Student: What is the target?

Tutor: A PD-(D/E)XK nuclease domain-containing protein from Phascolarctobacterium, possibly just one domain of it. The site combines a strand, parts of helices and nearby loops.

Student: The binder is a nanobody, and both chains are numbered sequentially.

Target: MMQTISYYDGLRESYYHGLMLGLITIFEYTHFIRSNRESGTGRYDIQLIPKNAGMPGIIIEIKAGEAKDDDGALSKLAQVAFDQIEEKKYDTELRSLGVSVIRKYGIAFANKRVELKTN

Starting binder: QVQLQESGGGLVQAGGSLRLSCAASGSIRGIAYTGWYRQAPGKEREFVATITDDGRINYADSVKGRFTISRDNAKNTVYLQMNSLKPEDTAVYYCAVIVRRSGSIADNDIYWGQGTQVTVSS

The predicted pose of the binder on its target:
Amino acid sequence: MMQTISYYDGLRESYYHGLMLGLITIFEYTHFIRSNRESGTGRYDIQLIPKNAGMPGIIIEIKAGEAKDDDGALSKLAQVAFDQIEEKKYDTELRSLGVSVIRKYGIAFANKRVELKTN
Amino acid sequence: QVQLQESGGGLVQAGGSLRLSCAASGSIRGIAYTGWYRQAPGKEREFVATITDDGRINYADSVKGRFTISRDNAKNTVYLQMNSLKPEDTAVYYCAVIVRRSGSIADNDIYWGQGTQVTVSS
Repeated sequence: MMQTISYYDGLRESYYHGLMLGLITIFEYTHFIRSNRESGTGRYDIQLIPKNAGMPGIIIEIKAGEAKDDDGALSKLAQVAFDQIEEKKYDTELRSLGVSVIRKYGIAFANKRVELKTN
Repeated sequence: QVQLQESGGGLVQAGGSLRLSCAASGSIRGIAYTGWYRQAPGKEREFVATITDDGRINYADSVKGRFTISRDNAKNTVYLQMNSLKPEDTAVYYCAVIVRRSGSIADNDIYWGQGTQVTVSS
């Protein structure tokens, strides 16, 4: 039995795949890439775990906006994504692996528009 | 699912040696990375030694020259040989592995062992 995937989960999944291809191209030799996707729970994050703990780790949380959202609404959504990284302490596992410098990105997208918030 | 079992901890005098083992079992398709980590009471967990599937090895500065990480792929086991032990090495030692779940380079899972106590007396 297949569960129904929400429209916004489908949009996040498509954006996720495109972003993942880019990340693999850039980081595959220096980082392990871990996708933490949980259908129905709203968790959509990517972790870049450095193969050498002296390099920065990277955490990305992604949210889909609506086509009608203006840039301000989309920017707020990016902030929500960033705050979720902090609130749910997504960096805990990287710190447990000895990674001390962690770059965090909250990303919100709608069609071809993207807003981001970073630490 | 993957289970990790650490062993080889115990009580040892300063200057002594121990060998830790981390044996992985379960549905293992490929281990991309194994690491040893330690946590002393009241301190944050810190990395000790890591080895990747392509043979890259890294050590924390505090253990370099004294500890040696190695693996036996036939047994799905990673070892940490700890020589010239100091009281500062006292901690719970954990192994962690990154396992590839499929052919996708982004499909990695992290598993942790339950830990083994190492106590170095002066």

How do they meet?

Tutor: The binder's A32, Y33 and I98 gather around target F32. In CDR3, A106 and N108 hydrogen-bond to the backbone of target S35 and I33, respectively, while framework Y37 and W112 cover target L97. All structures and binding effects here are computed, so they may be mistaken.

Student: What happens with Y to V at position 33, N to D at position 58 and A to Y at position 106?

Tutor: Computed binding goes down sharply. Originally, Y33 in CDR1 rests on target F32, A106 touches target M20 and I33, and N58 in CDR2 has no steady partner. The mutant cannot be placed reliably, so the cause is unclear.

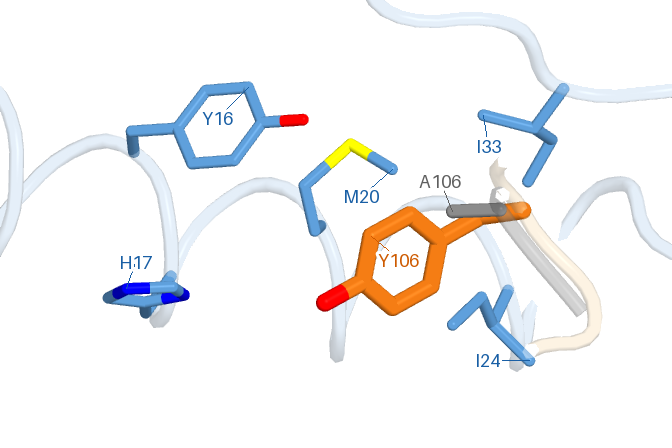
A to Y at position 106 near target M20, I24 and I33, with the old side chain gray, the new one orange and target residues blue. In every panel, a dashed line is a polar contact in that particular model; a bond that most other predictions lack is treated as absent in the text.

Student: And Y to R at position 33 with N to R at position 108?

Tutor: This mutant underperforms badly in silico. No dependable pose shows what replaces Y33's packing or N108's hydrogen bond. Two added positive charges might sit poorly near target K51 and R34.

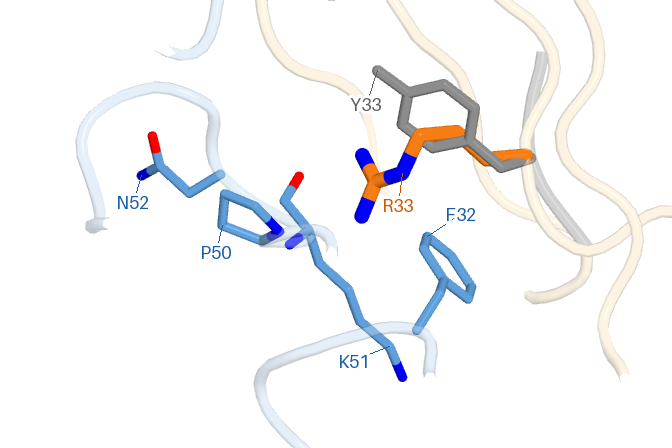
Y to R at position 33, overlaid on the earlier design's pose, near target F32 and K51.

Student: What about T to Q at position 52 and N to V at position 108?

Tutor: Computed binding goes up, making this the current lead. In CDR2, T52 only grazes target F32, whereas the longer Q52 hydrogen-bonds to target K51's backbone. V108 bonds backbone to backbone with target I33 and nestles against F32 and R34. Valine favors strand geometry, which may suit pairing with this strand. Binder R101 and D107 also gain bonds to target S35's backbone, though a few contacts elsewhere disappear. Either change could be responsible.

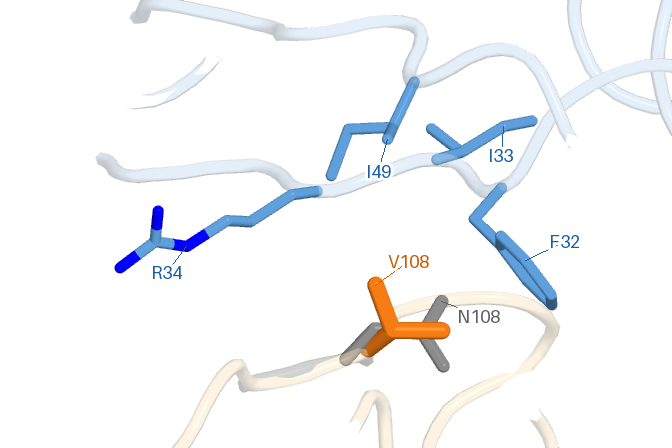
N to V at position 108 beside target F32, I33 and R34.

Student: How about Y to W at position 33, I to L at position 105 and V to A at position 108?

Tutor: It is far inferior to the current lead by the score, with no trustworthy pose. In the lead, Y33 touches target F32 and K51, and I105 touches target I24. Alanine may offer the strand too little surface compared with V108, but that change isn't isolated.

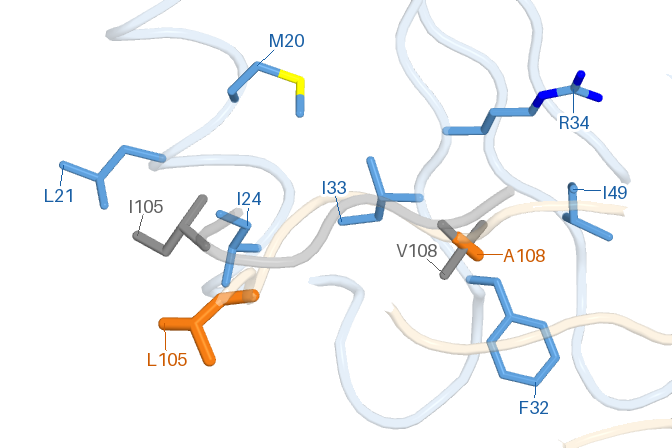
V to A at position 108 and I to L at position 105, with target I24, F32 and R34.

Student: What of Y to F at position 33 and I to V at position 98?

Tutor: Computed binding drops steeply. Both residues still meet target F32, although F33 lacks tyrosine's contact with target K51. Removing a hydroxyl, and a methyl in CDR3, alters the contacts too little to explain such a fall.

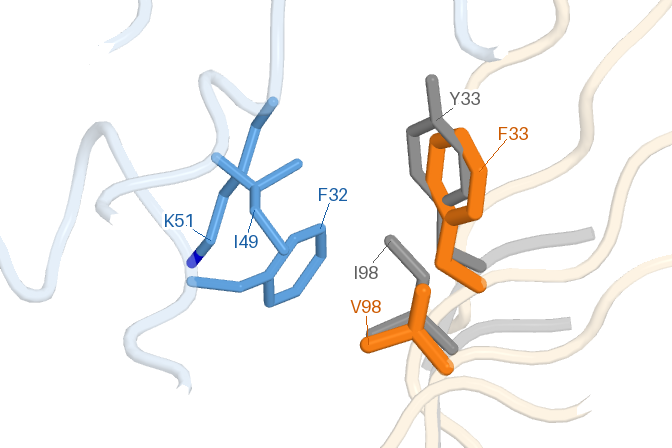
Y to F at position 33 and I to V at position 98 around target F32.

Student: And D to N at position 107 with I to V at position 110?

Tutor: The pair outperforms in silico and joins the current lead. N107 sheds a negative charge and one hydrogen bond to target S35, but keeps the bond to its backbone. I110 touches target R34, I49 and E93, while the smaller V110 retains only E93. The contacts thin out, so they don't explain the gain.

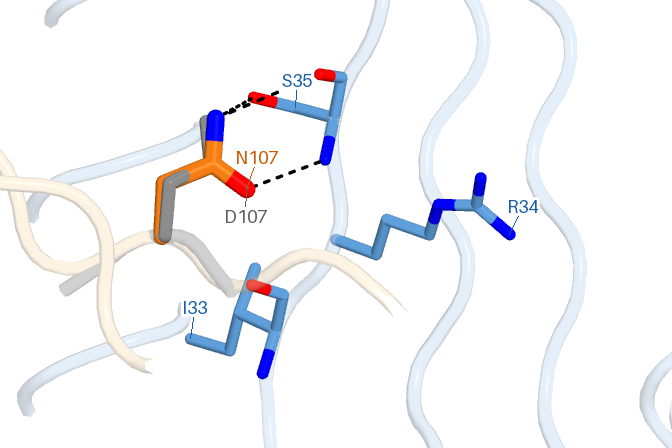
D to N at position 107 beside target R34 and S35.

Student: What comes of R to Y at position 56, I to Y at position 98 and A to F at position 106?

Tutor: Computed binding falls a long way, and the pose becomes uncertain. In the lead, R56 in CDR2 brushes target Y29, I98 meets target F32, and A106 meets target I24. Three new rings may be hard to accommodate together, but none can be singled out.

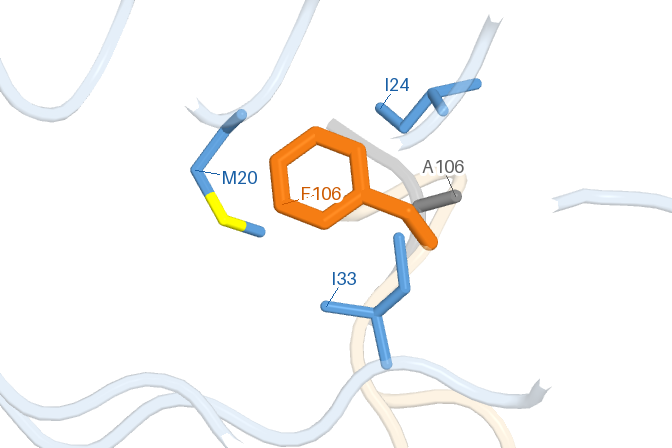
A to F at position 106 near target M20, I24 and I33.

Student: And Y to V at position 33 with V to G at position 108?

Tutor: By the score, this is greatly inferior, and it has no reliable placement. Both original residues touch target F32. Glycine removes that side-chain packing and may loosen the backbone pairing with target I33, though V33 could also contribute.

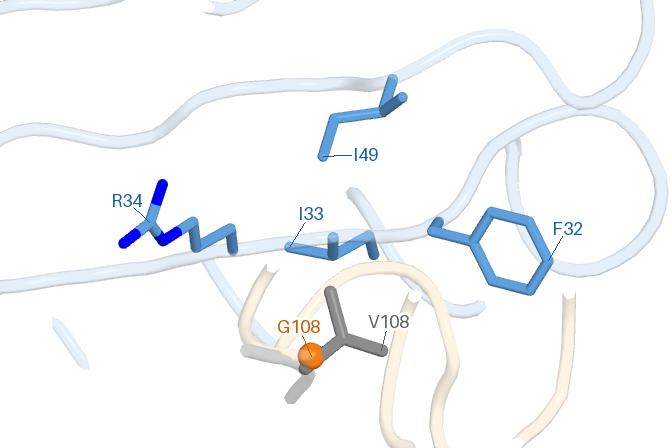
V to G at position 108, overlaid on the earlier design's pose, beside target F32, I33 and R34.

Student: How do A to Q at position 32 and Y to L at position 33 fare?

Tutor: Computed binding holds about level, so the current lead stays. Both CDR1 positions still lie against target F32, and framework F47 picks up target A53. An aromatic ring at 33 appears dispensable.

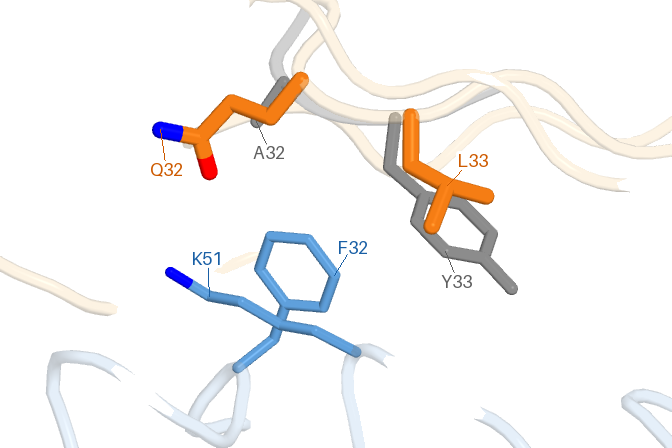
Y to L at position 33 and A to Q at position 32, near target F32 and K51.

Student: What about N to T at position 107 and V to Y at position 110?

Tutor: The mutant underperforms in silico. T107 hydrogen-bonds to target I33 and S35 through their backbones, but loses N107's packing against R34 and S35. Y110 spreads beyond target E93 to R34, I49 and L97, and binder D109 gains a salt bridge with R34. More contacts need not mean a better prediction.

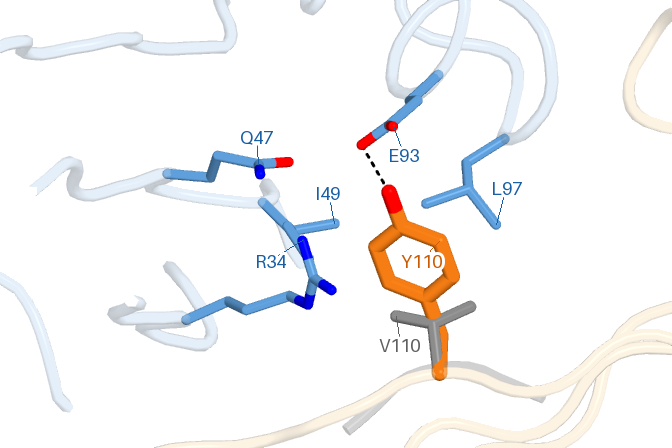
V to Y at position 110 among target R34, I49, E93 and L97.

Student: And Q to L at position 52 with N to D at position 107?

Tutor: They are roughly tied with the current lead by the score, and neither is kept. L52 leans on target K51 as Q52 does, and D107 restores the extra hydrogen bond to target S35. This hints that V110 mattered more in the earlier gain, although L52 could mask an effect.

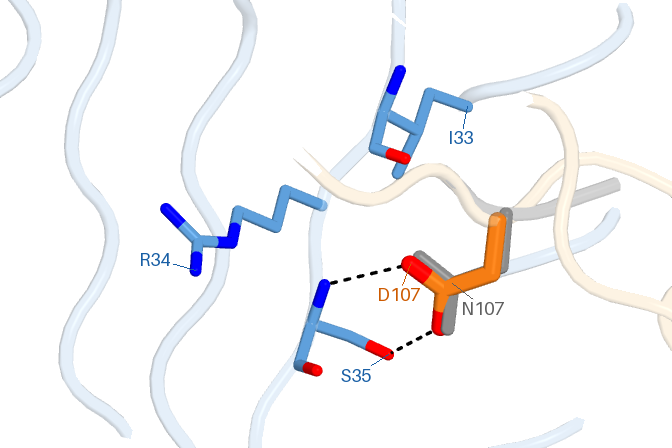
N to D at position 107 next to target R34 and S35.

Student: What follows from A to E at position 32 and I to M at position 98?

Tutor: Computed binding goes down. Both positions keep target F32, and M98 reaches on to target I49 and L97. Flexible methionine may fit less snugly than branched isoleucine, or the charge on E32 may be unwelcome beside a hydrophobic ring.

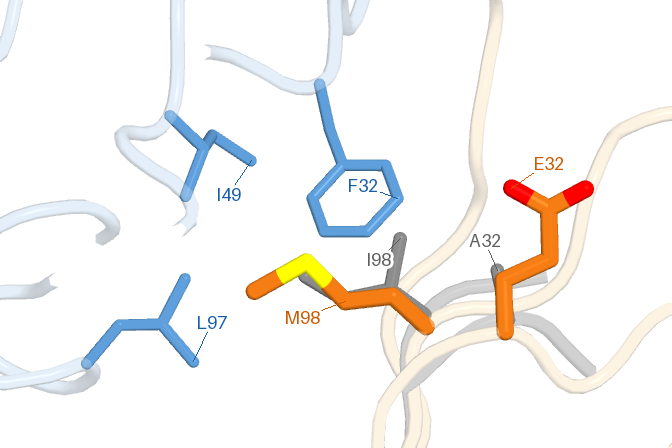
I to M at position 98 and A to E at position 32, with target F32, I49 and L97.

Student: How about Y to E at position 33 and Q to S at position 52?

Tutor: In silico performance is essentially unchanged, and the current lead stands. E33 still touches target F32, presumably through its carbon chain, while the short S52 loses target K51. That contact seems optional.

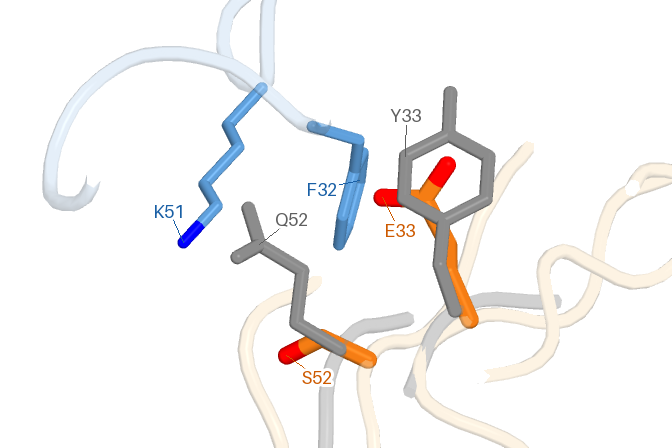
Y to E at position 33 and Q to S at position 52, near target F32 and K51.

Student: And Y to L at position 33, I to M at position 98 and V to I at position 110?

Tutor: This one is inferior by the score. L33 keeps target F32, M98 again adds target I49 and L97, and I110 trades target E93 for R34, which binder N107 stops leaning on. Since L33 was tolerated earlier, suspicion falls on the other two.

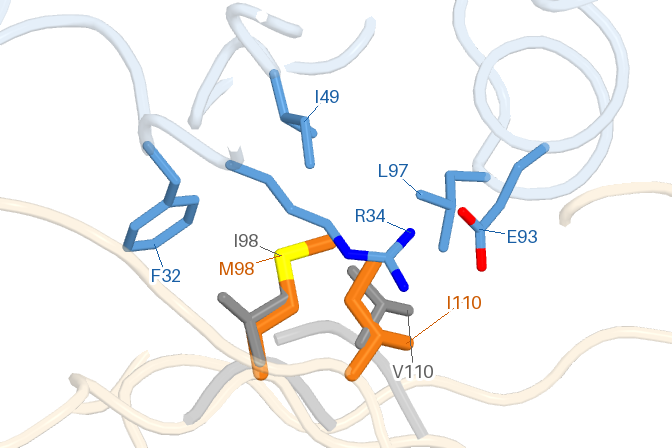
V to I at position 110 and I to M at position 98, with target F32, R34, I49 and E93.

Student: What about Y to L at position 33, R to T at position 56 and A to W at position 106?

Tutor: Computed binding rises, and all three enter the current lead. A106 touches only target I24, whereas W106 spans M20, I24, I33 and S35, a largely hydrophobic patch suited to a broad ring. L33 keeps target F32, and T56 gives up a faint contact with target Y29. Binder Q52 and N107 lose some packing. Tryptophan is a plausible contributor, but it isn't isolated, and mutants with tyrosine or phenylalanine there fared poorly alongside other changes.

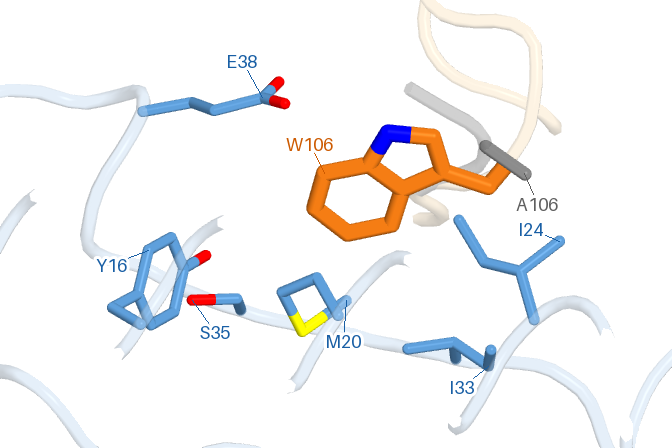
A to W at position 106 against target M20, I24, I33 and S35.

Student: And N to G at position 58 with D to F at position 109?

Tutor: That underperforms the current lead in silico. N58 skims target K51 and N52, and D109 skims target R34, but neither replacement finds a steady partner. Binder R101 and V108 lose their bonds to the target backbone, and binder R100 approaches the like-charged target K51. Peripheral residues may help hold the loops in position.

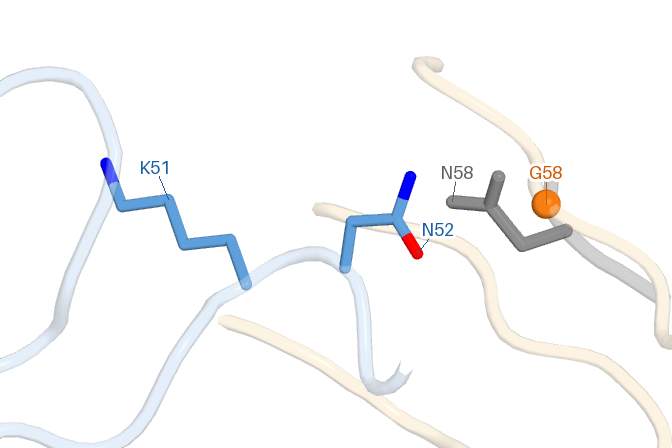
N to G at position 58 near target K51 and N52.

Student: What happens with R to K at position 101, S to R at position 104 and V to P at position 108?

Tutor: Computed binding declines. K101 loses arginine's bond to target S35's backbone, and position 104 stays without a steady partner. P108 still touches target F32 and bonds to R34, but proline has no backbone NH, and the pairing with target I33 is gone. Those lost bonds plausibly contribute.

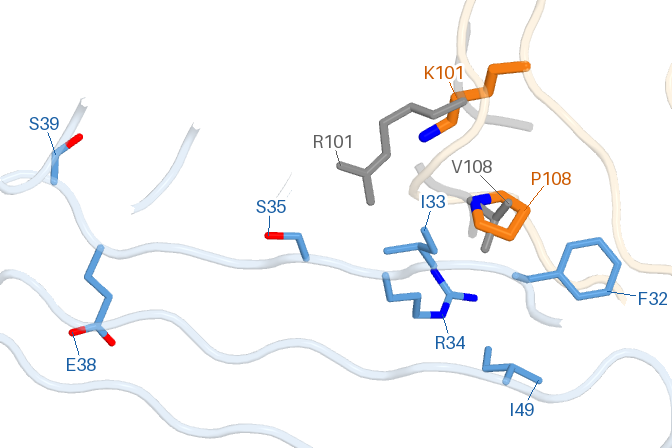
V to P at position 108 and R to K at position 101, along target F32, I33, R34 and S35.

Student: Which design is best overall?

Tutor: The one carrying L33, Q52, T56, W106, N107, V108 and V110. It is far superior to the start by the score, with a confidently predicted interface.

Final binder: QVQLQESGGGLVQAGGSLRLSCAASGSIRGIALTGWYRQAPGKEREFVATIQDDGTINYADSVKGRFTISRDNAKNTVYLQMNSLKPEDTAVYYCAVIVRRSGSIWNVDVYWGQGTQVTVSS

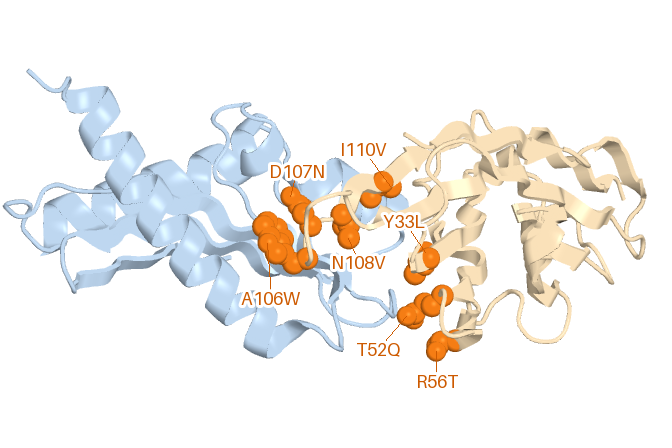
The whole final complex, with the target pale blue, the binder pale orange and side chains that differ from the start as orange spheres.

Student: So what does this target want from a binder?

Tutor: The predictions favor a CDR3 that follows the target strand, with V108 pairing with I33, and binder R101 and N107 bonding to S35's backbone. Aspartate also seems acceptable at 107. They favor tryptophan at 106 over the target's M20 and I24 patch, isoleucine at 98 against target F32, and a compact valine at 110 near target E93 and L97. Binder A32 and L33 complete the cover on F32, though both positions tolerate some substitutions, while framework Y37, R45 and W112 cover the target's S96 and L97 patch.

Because changes always come in groups, the warnings are tentative. The predictions disfavor replacing I98, enlarging V110, putting glycine, alanine, proline or arginine at 108, and giving up backbone hydrogen bonds along the target strand.